# Editing a minibinder against a ribonuclease P protein

The target is the ribonuclease P protein component from a Chlorobiota bacterium.

Target sequence: MVKLRPLKRRKEIQHLWEQGQRLTSAMMTVVVLYREGENKGDVGYVVSVPRRRVRQAVERNRLRRLMRAALCTAVKQMQSTEGDIPFRAVGLVWRGSEEKPVKRLRLWDILPQVRELLRRAWEGCL

Starting minibinder: QESASEALKRFLESLLRRLRSSGGANRRLYEAVRFALDILDDFEDDEEEDDIDWERIFRRILERQ

Predicted complex (target, then binder):
């Protein structure tokens, strides 16, 4: 079972932003770096919630936790159905929510879009 | 007074306004500028901000458009 590892080094984060493939949905943008060869290590990740989008720090921290949980769930489900995970690193960037205020968002509001974004990214790899 | 990242943020905001008012003629550039502004806007630590070359990130994002 692959594990998610938070990217902590600034150069790793910078490389993801510079070189990653971007896919966009209503609520989030996903950015992916694909694995080269048979590298099977952990999947690096970063989640970003812009201050201009969510003004209160408490809400941003809560949303980051939801986004991390959704990413972890989606990756585990993808591994269960597809076998290998093609990503070396994944970034999620919050865009907004038109149907619910951020304080009312739950995992089930976010998870479907994360799964769809990762599926699109996986299909782009093929 | 104003850090390099704050100046870049204001520049990107201005550019985003111009791209929006042009009626969507350059959607790819609009989305790239929006993405750059969003990732820049998440950092709150000035010391970490000084270590990241945001201008290079922005430049490379645009080069890929």
């Amino acid at each position: 079972m692959v594990k998610l590892r938070p990217l902590k080094r600034r150069k790793e984060i910078q490389h993801l932003w510079e070189q990653g493939q971007r896919l966009t949905s209503a609520m989030m943008t996903v950015v992916v770096l694909y694995r080269e060869g048979e590298n099977k290590g952990d999947v690096g990740y970063v989640v970003s919630v812009p201050r201009r989008r969510v003004r209160q720090a408490v809400e941003r921290n809560r949303l980051r936790r939801l986004m991390r949980a959704a990413l972890c769930t989606a990756v585990k489900q993808m591994q269960s159905t597809e076998g290998d995970i093609p990503f070396r690193a994944v970034g999620l960037v919050w865009r907004g929510s038109e149907e619910k205020p951020v304080k009312r968002l739950r995992l089930w509001d976010i998870l479907p879009q994360v799964r769809e974004l990762l599926r699109r990214a996986w299909e782009g790899c093929l | 007074q104003e850090s390099a990242s704050e100046a870049l943020k204001r520049f990107l905001e201005s550019l985003l306004r111009r791209l929006r008012s042009s009626g969507g003629a350059n959607r790819r550039l609009y989305e790239a500028v929006r993405f750059a502004l969003d990732i820049l806007d998440d950092f709150e630590d000035d010391e970490e901000e000084d270590d990241i070359d945001w201008e290079r990130i922005f430049r490379r994002i645009l080069e890929r458009q």

Every structure and binding outcome described here is a computational prediction, not a measurement.

## 1. D46R

If D46R is tested, it should come out ahead of the starting design. Asp46, in a binder loop, makes no lasting contact, whereas arginine hydrogen-bonds to the backbone of target Val47. Binder Phe43 also gains packing against target Trp17. These gains may outweigh the nearby positive charge of target Arg64 and a lost salt bridge between binder Glu48 and target Arg10. This mutant becomes the baseline.

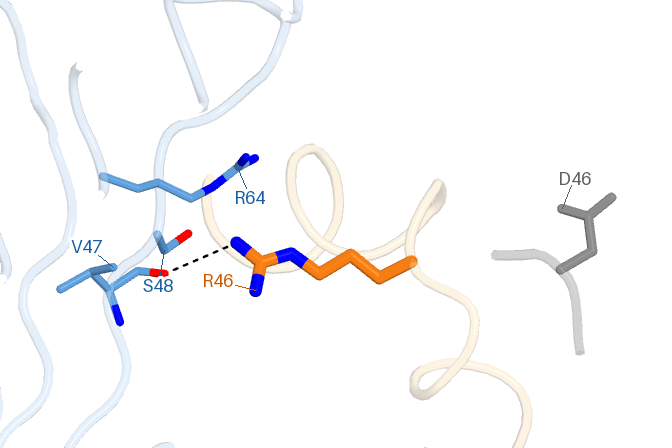
D46R near target Val47, Ser48 and Arg64, with the old side chain gray, the new one orange and target residues blue. Here and below, any dashes link polar atoms that lie close in one sampled model; some don't hold up in repeat predictions, and the text doesn't count them.

## 2. Q65Y

Owing to Q65Y, the modelled complex weakens. The binder's terminal glutamine only grazes target Arg22, and tyrosine finds no regular partner. Binder Glu48 also loses a backbone hydrogen bond to target Arg10, but these small changes do not clearly explain the decline. Gln65 stays.

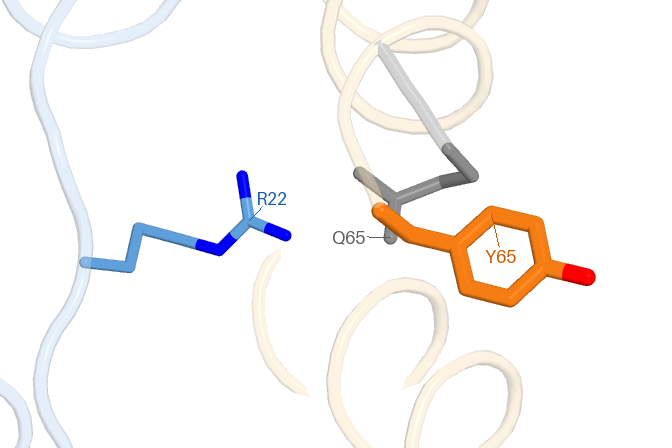
Q65Y beside target Arg22.

## 3. E48H

Versus the baseline, E48H is predicted to bind about equally well. This loop position gives up its backbone hydrogen bond to target Arg10, and histidine makes no consistent contact. Binder Asp51 forms such a bond instead, which may compensate. The edit is not kept.

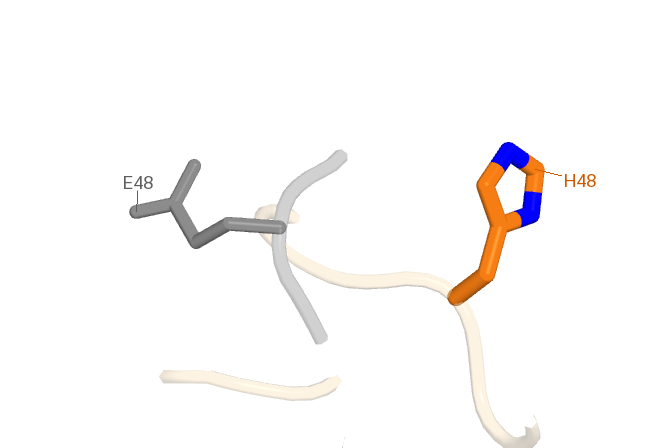
E48H, with no target residue near enough to draw.

## 4. E48L

If E48L is tested, it should finish level with the baseline. Leucine trades the backbone bond to target Arg10 for nonpolar contact with target Ile13. With glutamate, histidine and leucine faring alike, the position seems tolerant. Glu48 remains.

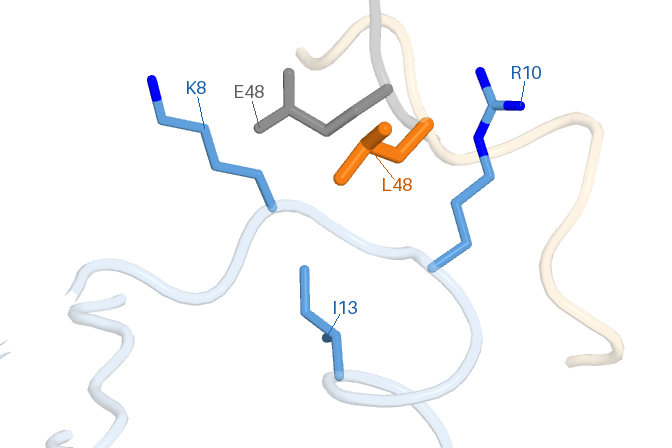
E48L with target Lys8, Arg10 and Ile13.

## 5. D42L

With D42L, the predicted complex weakens sharply. Asp42, in the binder's second helix, hydrogen-bonds to target Ser48, rests against Ser48 and Val49, and forms a salt bridge with target Arg64. Leucine can supply neither polar interaction, which probably explains why the mutant has no reliable binding arrangement. Asp42 is retained.

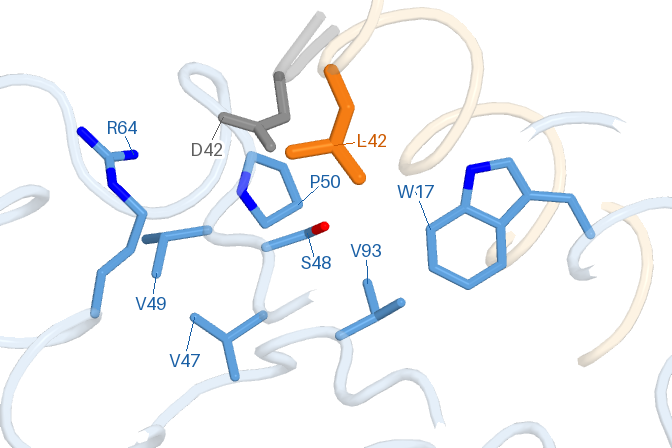
D42L among target residues including Ser48, Val49 and Arg64.

## 6. R56L

Versus the baseline, R56L is expected to bind worse. Arg56, in the binder's third helix, lies against target Glu18 and pairs with its charge. Leucine only brushes that glutamate, suggesting that a shorter, nonpolar side chain is a poor partner for it. The edit is dropped.

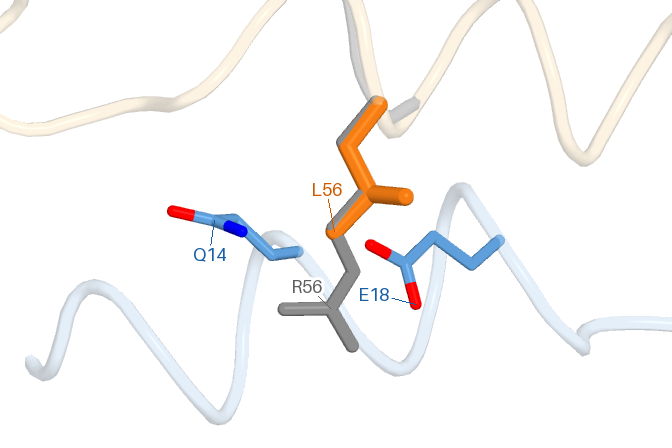
R56L near target Gln14 and Glu18.

## 7. I61M

If I61M is tested, it should fall behind the baseline. Ile61, also in the third helix, makes only light contact with target Trp17 and Arg22, yet methionine leaves the binder's placement uncertain. The contacts do not show why, though the compact, branched isoleucine may help hold the binder's helices together. Ile61 stays.

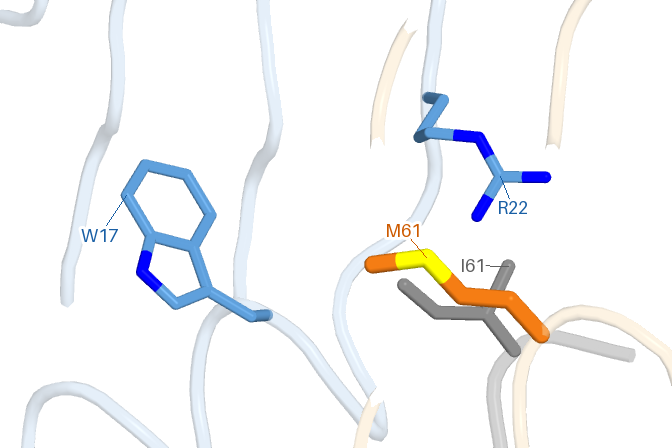
I61M beside target Trp17 and Arg22.

## 8. I39W

Owing to I39W, the computed complex becomes much weaker. Ile39, in the second helix, fits against target Trp17 and Val93. With tryptophan, no dependable pose emerges. The likely cause is size: a large, rigid ring system may not fit where isoleucine sits comfortably. The baseline is unchanged.

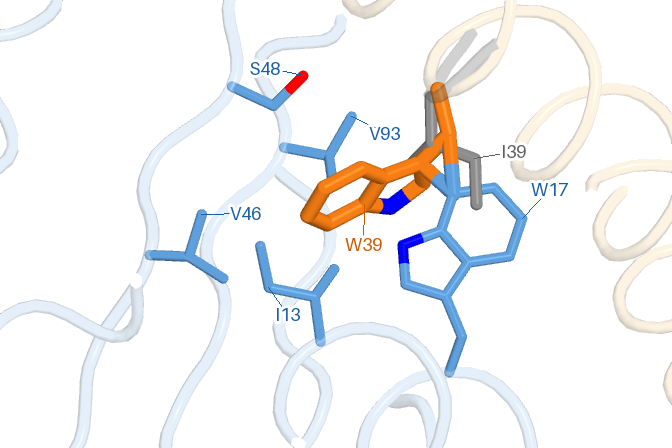
I39W among target residues including Trp17 and Val93.

## 9. E13L

Versus the baseline, E13L should bind about as well. Neither glutamate nor leucine at this position in the binder's first helix engages the target consistently, so removing the charge appears to matter little. The edit is set aside.

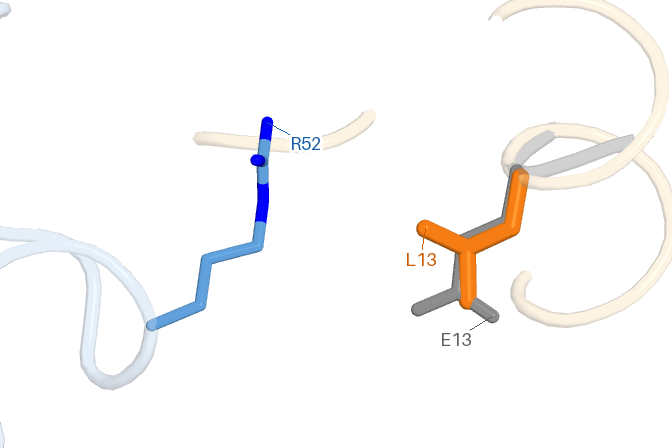
E13L with target Arg52.

## 10. I61W

If I61W is tested, it should land far behind the baseline. In place of isoleucine's glancing contact with target Trp17 and Arg22, tryptophan yields no trustworthy pose. It fares worse than methionine, consistent with a site that has little room for bulk. Ile61 is again retained.

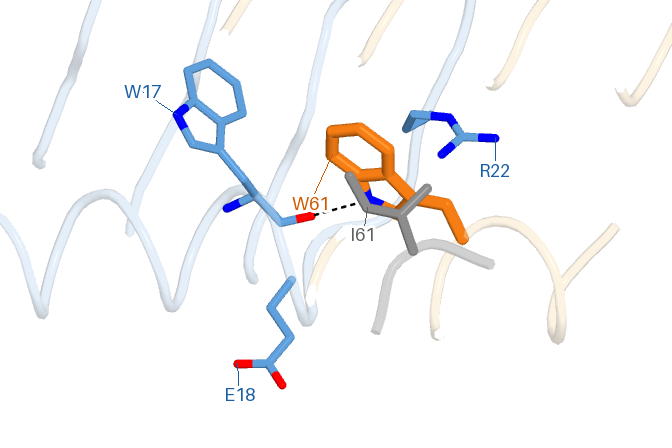
I61W near target Trp17, Glu18 and Arg22.

## 11. R46I

With R46I, the modelled complex loses strength. Isoleucine cannot replace arginine's side-chain hydrogen bonding, and the link to the backbone of target Val47 disappears, as does binder Glu48's backbone bond to target Arg10. Removing the positive charge near target Arg64 apparently does not make up for this. Arg46 stays.

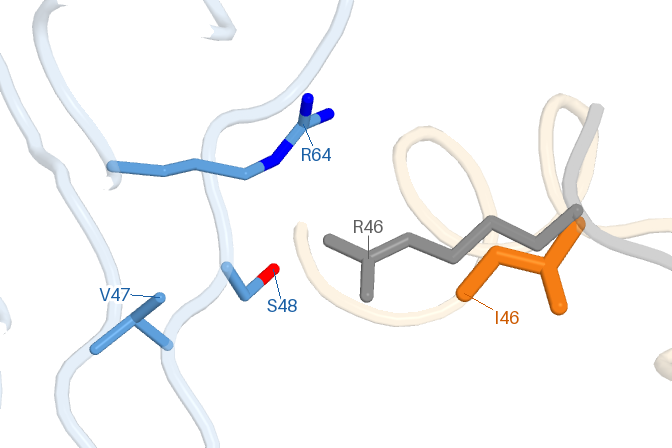
R46I with target Val47, Ser48 and Arg64.

## 12. R46A

Versus the baseline, R46A is predicted to bind less well. The bond to target Val47 again goes, and binder Ile39, Phe43 and Asp51 lose their packing against target Val93, Trp17 and Arg10, respectively. Aspartate, isoleucine and alanine all fail to engage the target here, suggesting that arginine's long, polar reach helps seat the binder. The edit is discarded.

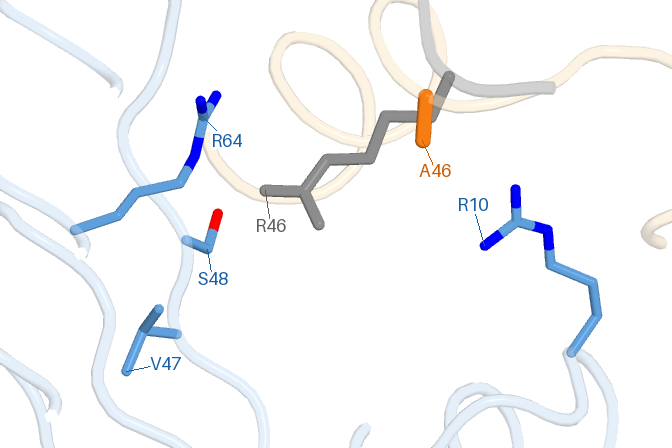
R46A with target Arg10, Val47, Ser48 and Arg64.

## 13. D45G

If D45G is tested, it should move ahead of the baseline. Asp45, at the end of the second helix, touches target Arg51 and forms a salt bridge with it. Glycine does neither, and binder Arg46 loses its bond to target Val47, so the contacts do not explain the gain. Glycine often suits helix ends and may ease the turn into the loop. The baseline now carries D46R and D45G.

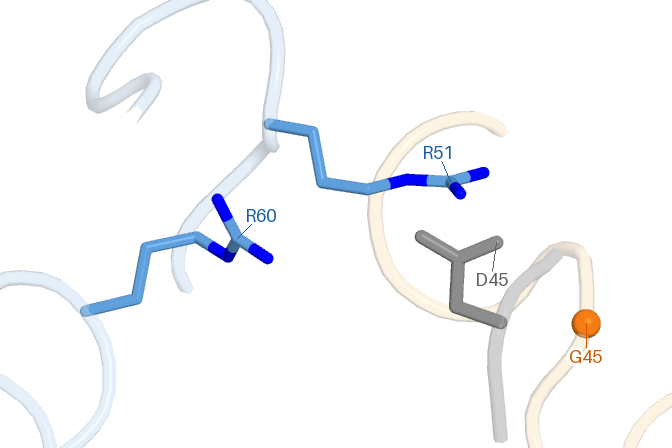
D45G near target Arg51 and Arg60.

## 14. L37D

With L37D, the predicted complex holds about as before. Leu37, in the second helix, leans on target Arg52. Aspartate keeps that contact and adds a salt bridge and a backbone hydrogen bond. Binder Glu13 also pairs with target Arg52, and binder Asp41 with target Arg51 and Arg52. Exposed salt bridges compete with water and aspartate is a poor helix former, which may be why nothing is gained overall. Leu37 stays.

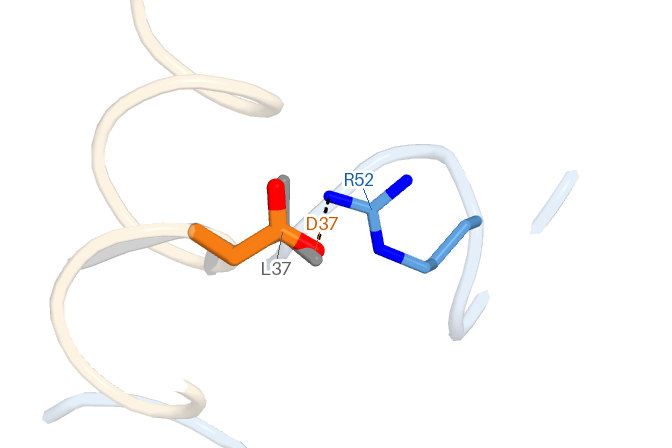
L37D beside target Arg52.

## 15. R56Q

Versus the baseline, R56Q is expected to bind similarly. Glutamine loses the salt bridge to target Glu18 but still lies against that residue, which leucine scarcely did. Close contact from a polar side chain therefore seems to matter more than the charge. The baseline keeps Arg56.

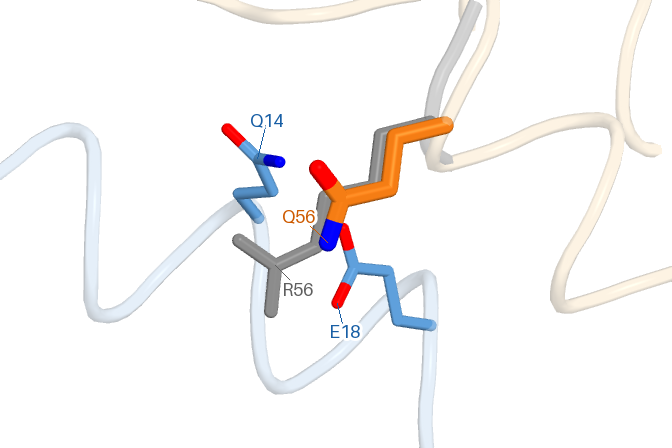
R56Q near target Gln14 and Glu18.

## 16. E44L

If E44L is tested, it should come out far ahead of the baseline. Glu44, late in the second helix, forms a salt bridge with target Arg51, which leucine only skims. Elsewhere, binder Arg46 regains its bond to target Val47 and binder Trp54 settles against target Trp17, while binder Arg64 loses a bond to the backbone of target Glu18.

The benefit therefore looks indirect. Leucine favors helices and removes a charge from a crowded acidic stretch, perhaps positioning its neighbors better. E44L joins D45G and D46R in the baseline.

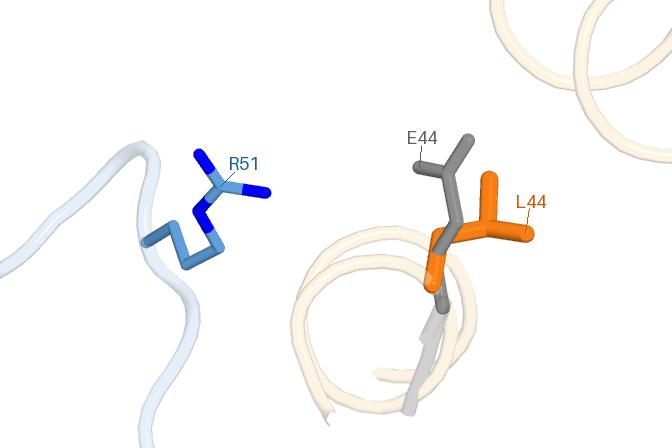
E44L beside target Arg51.

## 17. D41E

Owing to D41E, the computed complex weakens greatly. Asp41, in the second helix, nestles against target Arg51 and Arg52 and hydrogen-bonds to the backbone of both. Glutamate holds on to Arg52 and adds a salt bridge there, but lets go of Arg51. The charge is unchanged, so the extra methylene probably spoils a precise fit to the target loop. Asp41 is retained.

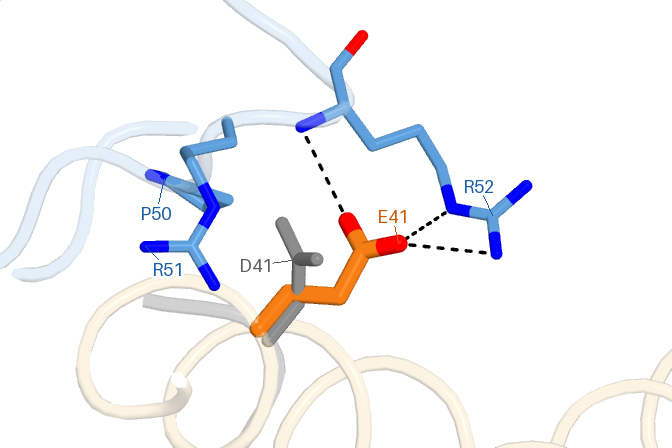
D41E with target Pro50, Arg51 and Arg52.

## 18. L12I

Versus the baseline, L12I should bind about equally well. Neither side chain at this first-helix position has a stable target partner. Binder Asp42 and Arg64 gain hydrogen bonds to the backbone of target Val49 and Glu18, respectively. However, binder Arg64 also nears the like charge of target Arg22, and binder Asp50 leaves target Arg10. These shifts may cancel, and Leu12 stays.

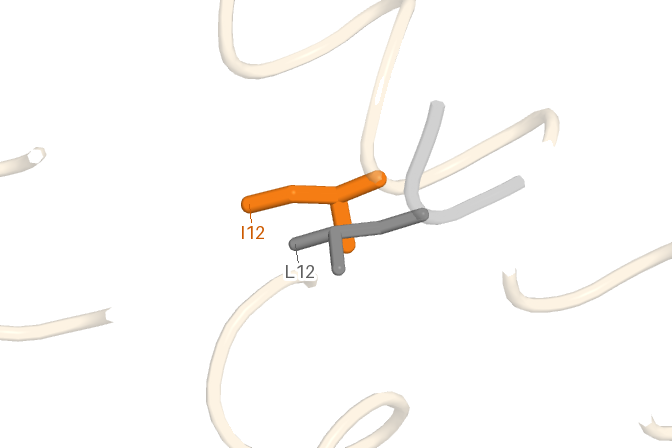
L12I, with no target residue close enough to show.

## 19. R60K

If R60K is tested, it should come out level with the baseline. Arginine and lysine at this third-helix position both rest against target Glu18, so either long, positive side chain appears adequate. The edit is not carried forward.

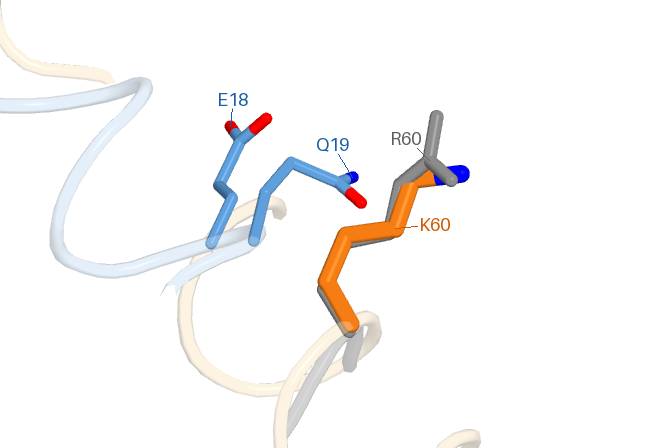
R60K near target Glu18 and Gln19.

## What this target wants from a binder

The best design combines E44L, D45G and D46R. It has a confidently modelled interface and is predicted to bind far better than the starting design.

Final sequence: QESASEALKRFLESLLRRLRSSGGANRRLYEAVRFALDILDDFLGREEEDDIDWERIFRRILERQ

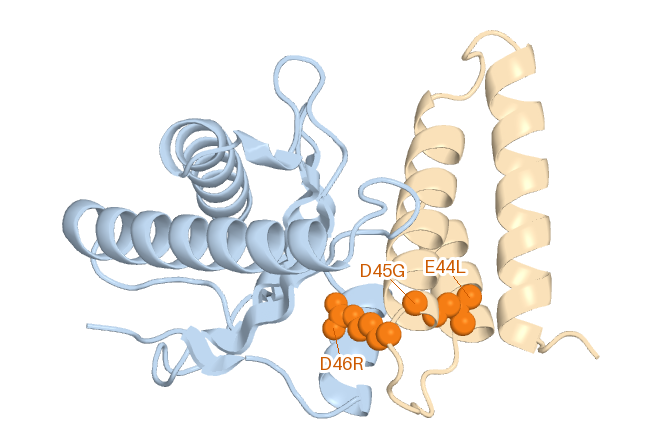
The whole final complex, with the target pale blue, the binder pale orange and the side chains changed from the start as orange spheres.

The predictions favor precisely placed aspartates on the binder's second helix: Asp41 against the backbone of target Arg51 and Arg52, and Asp42 against target Ser48 and Arg64. Binder Glu31 and Asp38, which were not varied, add salt bridges to target arginines.

They also favor a close nonpolar fit around target Trp17, supplied by binder Phe35, Ile39, Phe43, Trp54 and Ile57. Facing target Glu18, polar side chains of sufficient reach work: arginine or glutamine at binder position 56, and arginine or lysine at 60. Where the second helix meets the loop, the favored residues are leucine at 44, glycine at 45 and arginine at 46, which reaches the backbone of target Val47.

The edits to avoid, according to the predictions, are lengthening binder Asp41, putting nonpolar residues at 42, 46 or 56, adding bulk at 39, replacing Ile61 with methionine or tryptophan, and placing tyrosine at 65. Although the target surface is rich in arginine, all three retained edits remove an acidic residue. Negative charge appears most valuable where its geometry fits, and an extra salt bridge alone need not improve predicted binding.